# A minibinder against a gammaproteobacterial DNA 3'-5' helicase

The starting design is a 70-residue helical minibinder that lays its first helix across a DNA 3'-5' helicase from Gammaproteobacteria, with its second and third helices adding contacts.

Target sequence: MPRVPVLRGDVPLKLAVPRIVALKPRVMQKSFGGNYDRKLFAKLRKLRKAIADEENIPPYVVFNDATLIEMAEQMPVSASEMLSVNGVGMRKLERFGKEFMALIRAHVDGDDEE

Starting binder: QNQSQDDLEELRYYDKFLDEAYENGLLDAEDEKEVDEVYDSDDDFEEQFEKMQKLFPEFKKKYAKVFLKR

Here is the predicted structure of the unmutated complex.
Amino acid sequence: MPRVPVLRGDVPLKLAVPRIVALKPRVMQKSFGGNYDRKLFAKLRKLRKAIADEENIPPYVVFNDATLIEMAEQMPVSASEMLSVNGVGMRKLERFGKEFMALIRAHVDGDDEE
Amino acid sequence: QNQSQDDLEELRYYDKFLDEAYENGLLDAEDEKEVDEVYDSDDDFEEQFEKMQKLFPEFKKKYAKVFLKR
Repeated sequence: MPRVPVLRGDVPLKLAVPRIVALKPRVMQKSFGGNYDRKLFAKLRKLRKAIADEENIPPYVVFNDATLIEMAEQMPVSASEMLSVNGVGMRKLERFGKEFMALIRAHVDGDDEE
Repeated sequence: QNQSQDDLEELRYYDKFLDEAYENGLLDAEDEKEVDEVYDSDDDFEEQFEKMQKLFPEFKKKYAKVFLKR
């Protein structure tokens, strides 16, 4: 039985990863644990630095690197998906979540010109 | 051992320390600057991680109460 979430009334829940790791987002299990998009991770780190400079707070107070790696892997684009990422709580989501979700959405859609 | 999994666990450890230290105001100004310089550098992420590996043992000693399970 295929485990792609769009089959047989299985709503595409997006929270259930198919058993088959997607071939095109490659298994690049280098560096830090699992299959995360290194280009997205680098973009998330740049956004974090920009927010930290603007808010005059340390970058790790915005989001930790482990959290950004999980974002680059899970690609959360909604508040509930973001909350499932370790290190993302209601407070950080409220303060910073919209910019991170927008960046991830743009990356996933392929229109990350900015 | 899988190197990338061990590194991720170590990274989560540093992350938990930094969260607790910031919330409790534990890092003094010099330590905050050291952490900020690591994060602000143009080093790639792996170089940043190596710098943190050298920095955190000293933090662990200095801030033992933060690292003790209570």

Binder Asp7, Leu8, Leu11, Phe45 and Phe49 gather around target Phe32, while binder Leu18, Val35 and Tyr39 meet target Tyr60. Between these patches, binder Asp15 and Asp19 reach target Asn64, and binder Arg12 forms a salt bridge with target Glu70.

All structures and binding effects here come from predicted complexes and their interface scores, not from experiments. Each design is compared with the parent sequence, the best one so far, and substitutions always refer to the binder.

## 1. p.Phe45Glu

With p.Phe45Glu, the modelled interaction gets weaker. In the parent sequence, this third-helix ring rests against target Phe32, Phe41, Arg45, Asp65 and Ile69. The variant cannot be placed reliably, plausibly because a charged group suits this partly hydrophobic site poorly.

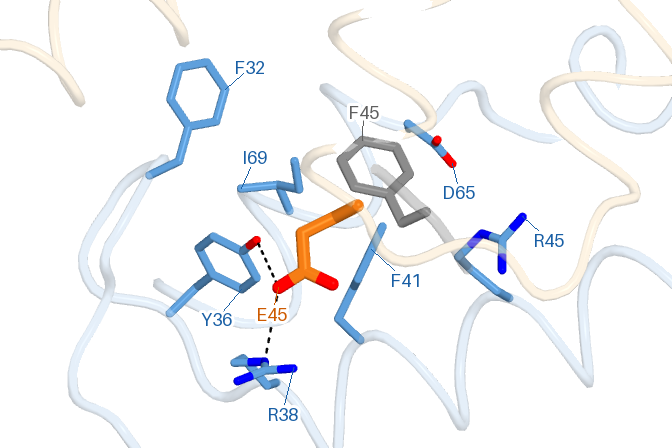
p.Phe45Glu near target Phe32, Phe41 and Ile69, with the old side chain gray, the new one orange and target residues blue. Each close-up shows one of several predicted models, with close polar atoms joined by dashes; some don't hold up in repeat predictions, and the text doesn't count them.

## 2. p.Phe45Tyr

The p.Phe45Tyr design is inferior by the score. Tyrosine keeps the ring, yet the binding position becomes uncertain. The site beside target Phe41 and Ile69 may lack room or a partner for the added hydroxyl.

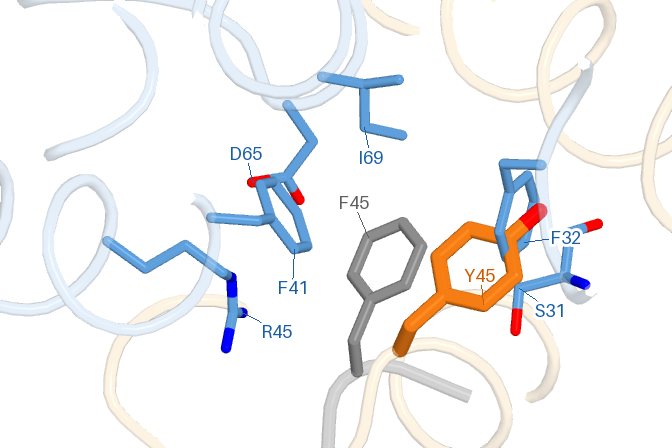
p.Phe45Tyr, laid onto the parent pose, near target Phe32, Phe41 and Ile69.

## 3. p.Asp7Tyr

Introducing p.Asp7Tyr gives a design predicted to bind more weakly. The first-helix aspartate touches target Phe32. An aromatic neighbor might seem suitable there, but no dependable pose emerges to show why it is not.

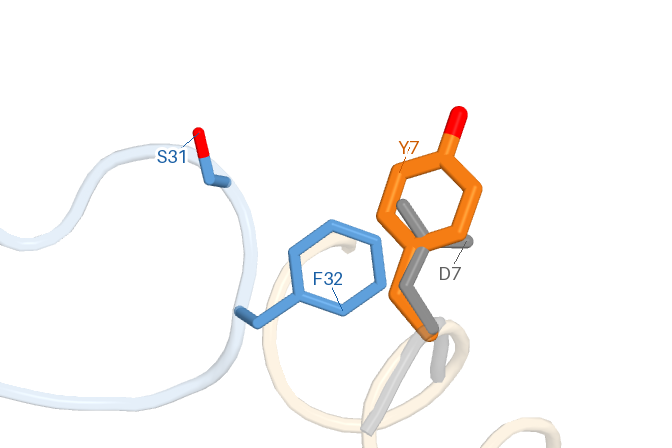
p.Asp7Tyr, laid onto the parent pose, beside target Ser31 and Phe32.

## 4. p.Leu8Ile

The p.Leu8Ile substitution leaves predicted binding about the same. Leucine sits against target Phe32 and Gly33, whereas isoleucine only grazes target Phe32 and Ile69. Binder Asp19 also loses its hydrogen bond to target Asn64, suggesting that these contacts have some slack. The parent sequence stays.

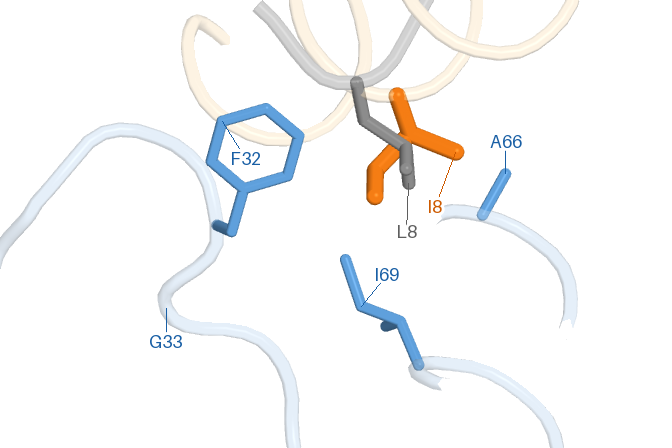
p.Leu8Ile among target Phe32, Gly33, Ala66 and Ile69.

## 5. p.Leu11Phe

After p.Leu11Phe, the modelled interaction is weaker. The leucine fits among target Phe32, Asp65 and Ala66. A rigid ring may be too bulky there, although the variant's placement is too uncertain to confirm this.

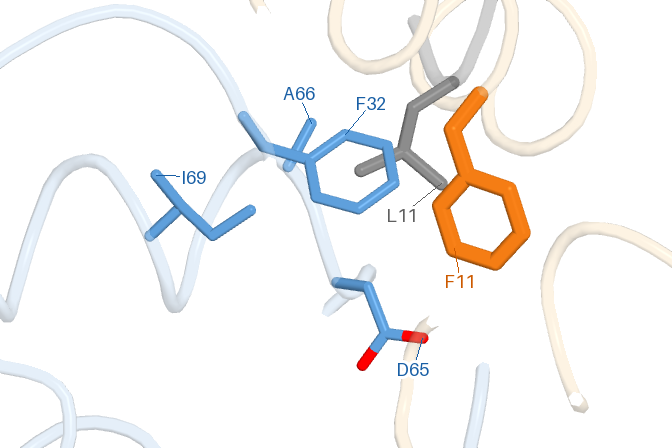
p.Leu11Phe, laid onto the parent pose, near target Phe32, Asp65 and Ala66.

## 6. p.Asp7Met and p.Phe45Leu

Together, p.Asp7Met and p.Phe45Leu are inferior by the score. Both original residues touch target Phe32, and the variant has no trustworthy pose. Leucine may fill the ring's site incompletely, but either substitution could be responsible.

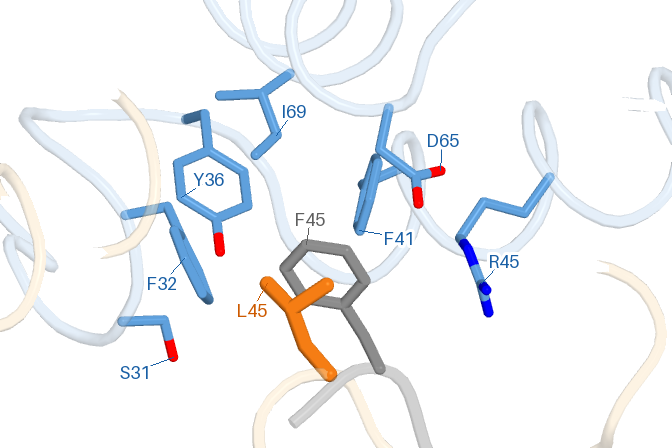
p.Phe45Leu, laid onto the parent pose, near target Phe32, Phe41 and Ile69.

## 7. p.Asp15Lys

The p.Asp15Lys design is predicted to bind far more weakly. Aspartate, in the first helix, touches target Asn64 and hydrogen-bonds to the backbone of target Ala66. Exposed backbone amides near the start of a helix often welcome a carboxylate. Lysine's positive charge probably suits that setting badly, and no settled pose is found.

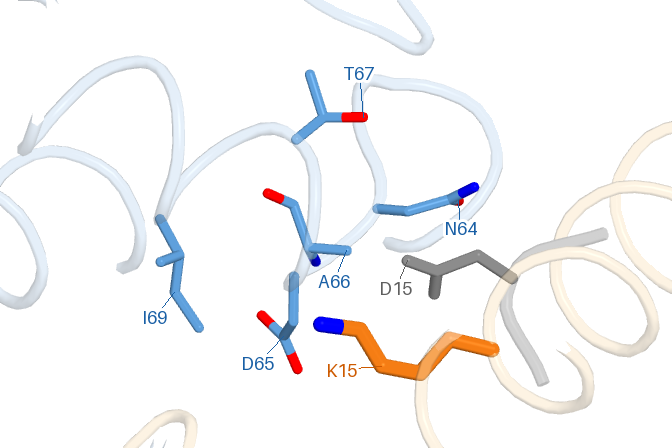
p.Asp15Lys, laid onto the parent pose, facing target Asn64, Asp65 and Ala66.

## 8. p.Asp15Tyr and p.Glu46Thr

Combining p.Asp15Tyr with p.Glu46Thr weakens the modelled interaction, and the binder's placement becomes doubtful. Binder Glu46 has no persistent target contact in the parent sequence. The bulky ring replacing the backbone-bonding aspartate is therefore the likelier cause, though this is not isolated.

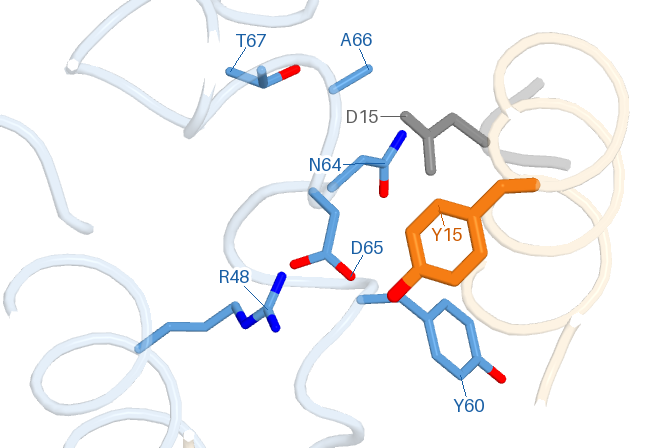
p.Asp15Tyr, laid onto the parent pose, near target Tyr60, Asn64 and Ala66.

## 9. p.Lys16Asn

With p.Lys16Asn, the design is superior by the score and becomes the parent sequence. This first-helix position makes no lasting target contact before or after. The substitution removes a positive charge, but the contacts do not explain the gain.

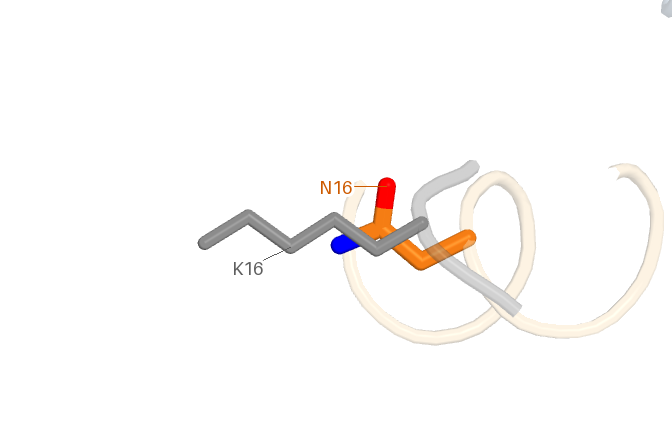
p.Lys16Asn, with no target residue close enough to be drawn.

## 10. p.Leu18Glu and p.Phe45Leu

Pairing p.Leu18Glu with p.Phe45Leu makes the modelled interaction much weaker, with no credible pose. A charge replaces the leucine against target Tyr60, and the ring beside target Phe32 and Phe41 goes too. Disturbing both hydrophobic patches may explain the size of the loss.

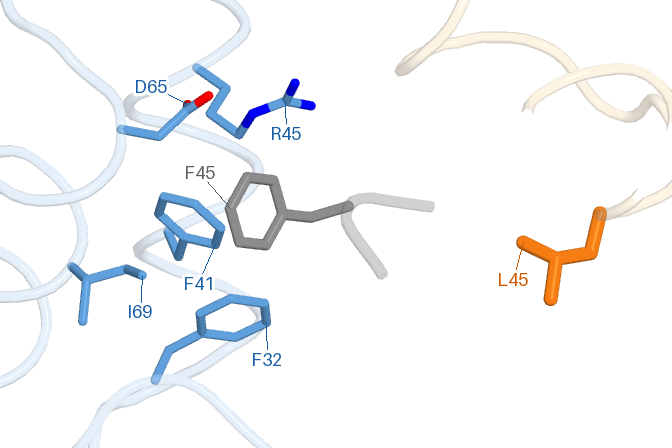
p.Phe45Leu, laid onto the parent pose, near target Phe32, Phe41 and Ile69.

## 11. p.Ser4Gly and p.Asp15Ser

The design with p.Ser4Gly and p.Asp15Ser scores about level with the parent sequence, which is kept. Glycine retains the backbone hydrogen bond to target Gly33 but loses serine's second bond there and its contact with target Ser31. Binder Ser15 still touches target Asn64 without bonding to Ala66, and binder Gln48 loses its bond to target Asp65. The aspartate's backbone bond thus seems dispensable in this combination.

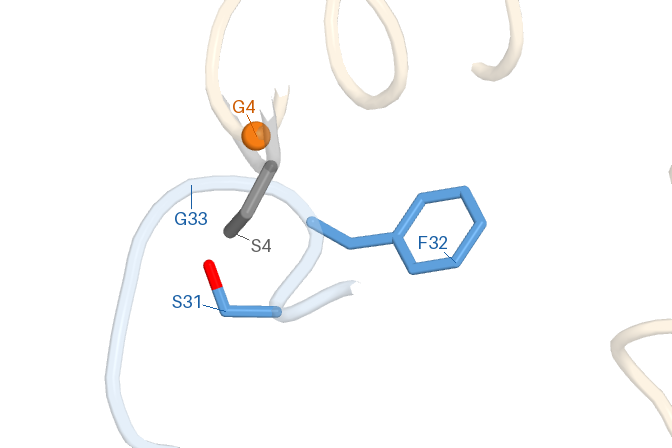
p.Ser4Gly beside target Ser31, Phe32 and Gly33, with the old binder laid onto the new pose.

## 12. p.Ser4Phe and p.Asp15Glu

Carrying p.Ser4Phe and p.Asp15Glu, the design is predicted to bind more tightly and becomes the parent sequence. Near the start of the first helix, binder Phe4 trades serine's hydrogen bonds for packing against target Gly33, Gly34, Tyr36 and Ile69. The longer Glu15 bonds to the backbones of both target Asp65 and Ala66, despite the nearby like charge of Asp65.

The pose also shifts. Binder Asp7, Leu8 and Leu11 leave target Phe32. Binder Leu8 now meets target Ile69, binder Tyr22 reaches target Tyr60, and the backbone of binder Ser41 bonds to target Arg45. Neither substitution can be credited alone.

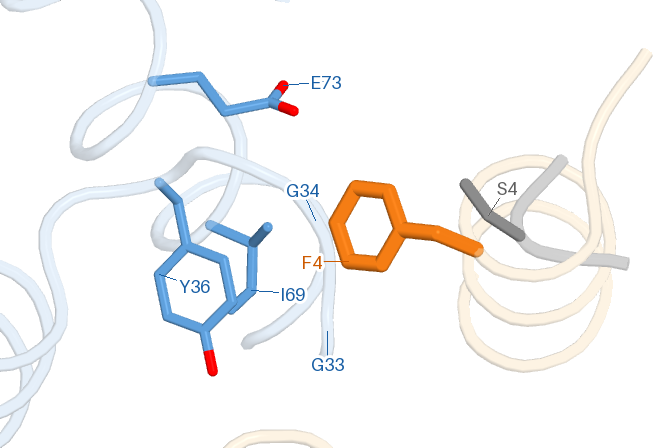
p.Ser4Phe near target Gly33, Gly34, Tyr36 and Ile69, with the old binder laid onto the new pose.

## 13. p.Phe4Ile and p.Phe49Pro

With p.Phe4Ile and p.Phe49Pro, the design is far inferior by the score. Of the ring's partners, isoleucine keeps only target Tyr36. Binder position 49 has no regular target contact in either design, but proline could distort the third helix, where binder Gln48 loses its bond to target Asp65. New contacts from binder Tyr39 to target Arg45 and binder Phe45 to target Phe41 evidently do not compensate.

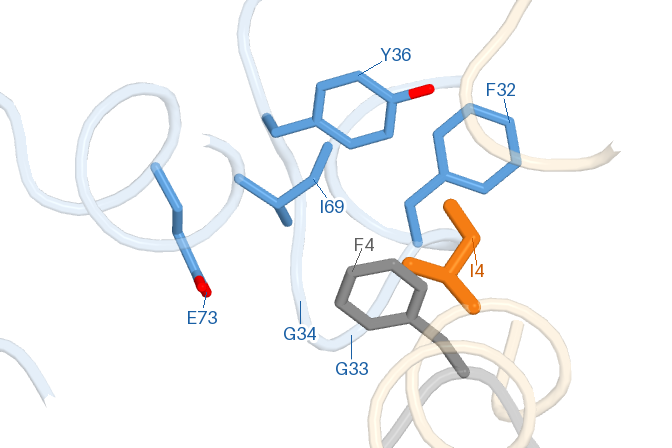
p.Phe4Ile near target Gly33, Gly34, Tyr36 and Ile69.

## 14. p.Glu15Pro and p.Asp44Glu

The combination of p.Glu15Pro and p.Asp44Glu is predicted to bind much more weakly, and its pose is unresolved. Proline cannot make glutamate's bonds to the target backbone and may kink the first helix. Binder Asp44, in a loop, forms a salt bridge with target Arg38. Since glutamate preserves that charge, proline is the stronger suspect.

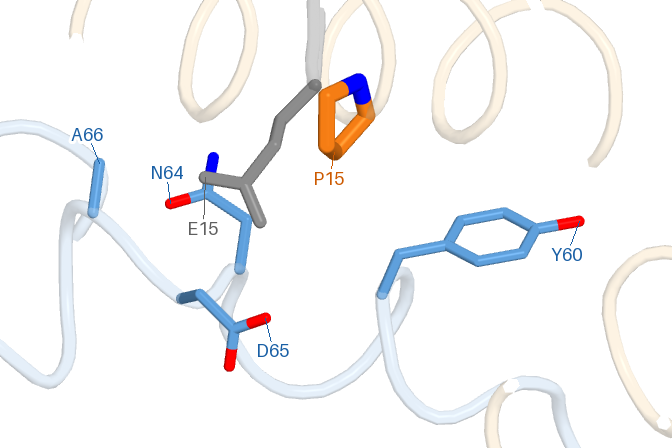
p.Glu15Pro near target Tyr60, Asn64, Asp65 and Ala66.

## 15. p.Gln48Ile

On making p.Gln48Ile, the modelled interaction gets much stronger, and this design becomes the parent sequence. The third-helix glutamine touches and hydrogen-bonds to target Asp65. Isoleucine gives up that bond and nestles against target Phe41, Arg45 and Asp65. Covering the ring and the arginine's nonpolar stem is probably worth more than the polar contact. Binder Arg12 also gains hydrogen bonds to target Thr67 and the backbone of target Asn86.

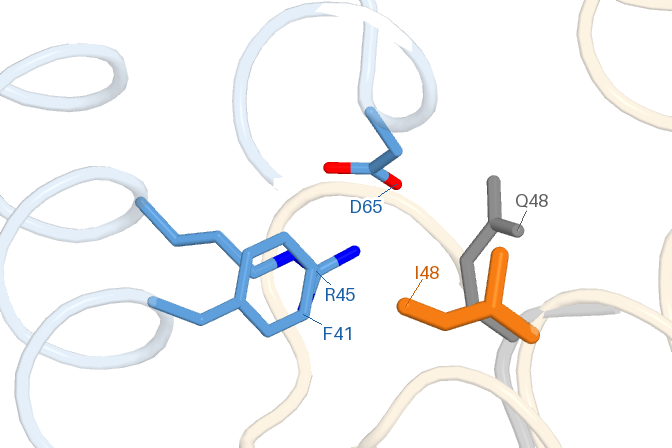
p.Gln48Ile against target Phe41, Arg45 and Asp65.

## 16. p.Leu18Ile

Predicted binding is essentially unchanged by p.Leu18Ile, so the parent sequence remains. Both side chains lie against target Tyr60, which seems to accept either hydrophobic shape. Binder Asp19 also touches that ring, and the backbone of binder Tyr39 gains bonds to target Arg45 and Arg48, without a net benefit.

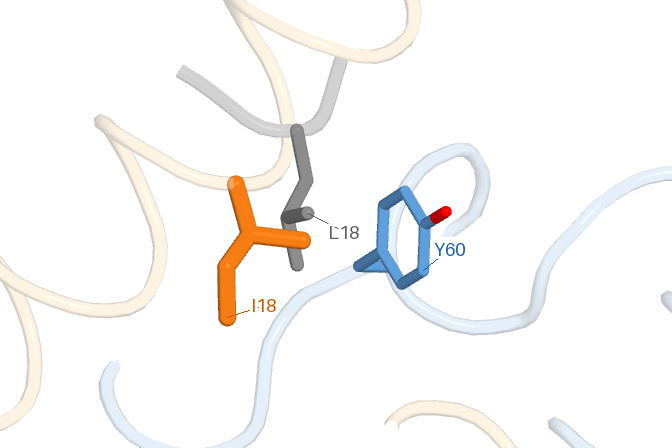
p.Leu18Ile beside target Tyr60.

## What this target wants from a binder

The best sequence is design 15, carrying p.Ser4Phe, p.Asp15Glu, p.Lys16Asn and p.Gln48Ile. It has a confidently modelled interface and is predicted to bind far more tightly than the start.

Final binder: QNQFQDDLEELRYYENFLDEAYENGLLDAEDEKEVDEVYDSDDDFEEIFEKMQKLFPEFKKKYAKVFLKR

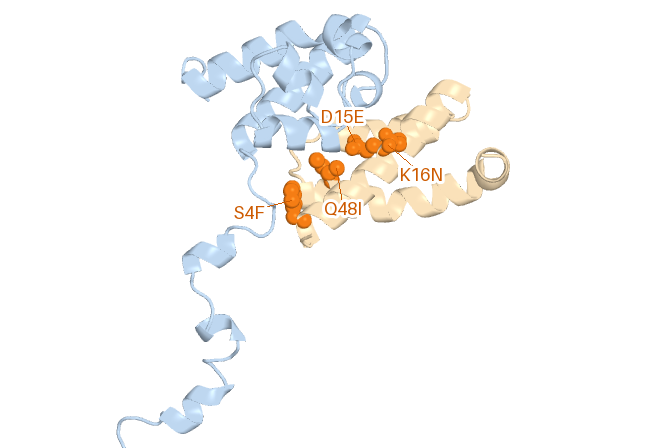
The final complex, with the target pale blue, the binder pale orange and side chains that differ from the start as orange spheres.

The predictions favor hydrophobic packing at several sites. Binder Ile48 covers target Phe41 and Arg45, the clearest single gain. Binder Phe4 and Phe45 flank target Tyr36, with Leu8 and Phe45 against target Ile69. Target Tyr60 takes leucine or isoleucine at binder position 18, alongside binder Tyr22, Val35 and Tyr39.

Polar contacts complete the modelled interface. Binder Glu15 offers a carboxylate to the backbone of target Asp65 and Ala66, and binder Arg12 engages target Thr67, Glu70 and Asn86. Binder Asp40 pairs with target Lys49, and binder Asp44 and Glu46 with target Arg38. Asparagine is preferred to lysine at binder position 16, for unclear reasons.

The predictions disfavor lysine at binder position 15 and, as tested in the earlier pose, replacing Phe45 or putting rings at positions 7 and 11. Helical prolines, tyrosine at 15 and a charge at 18 also look unfavorable, although each is seen only alongside another substitution.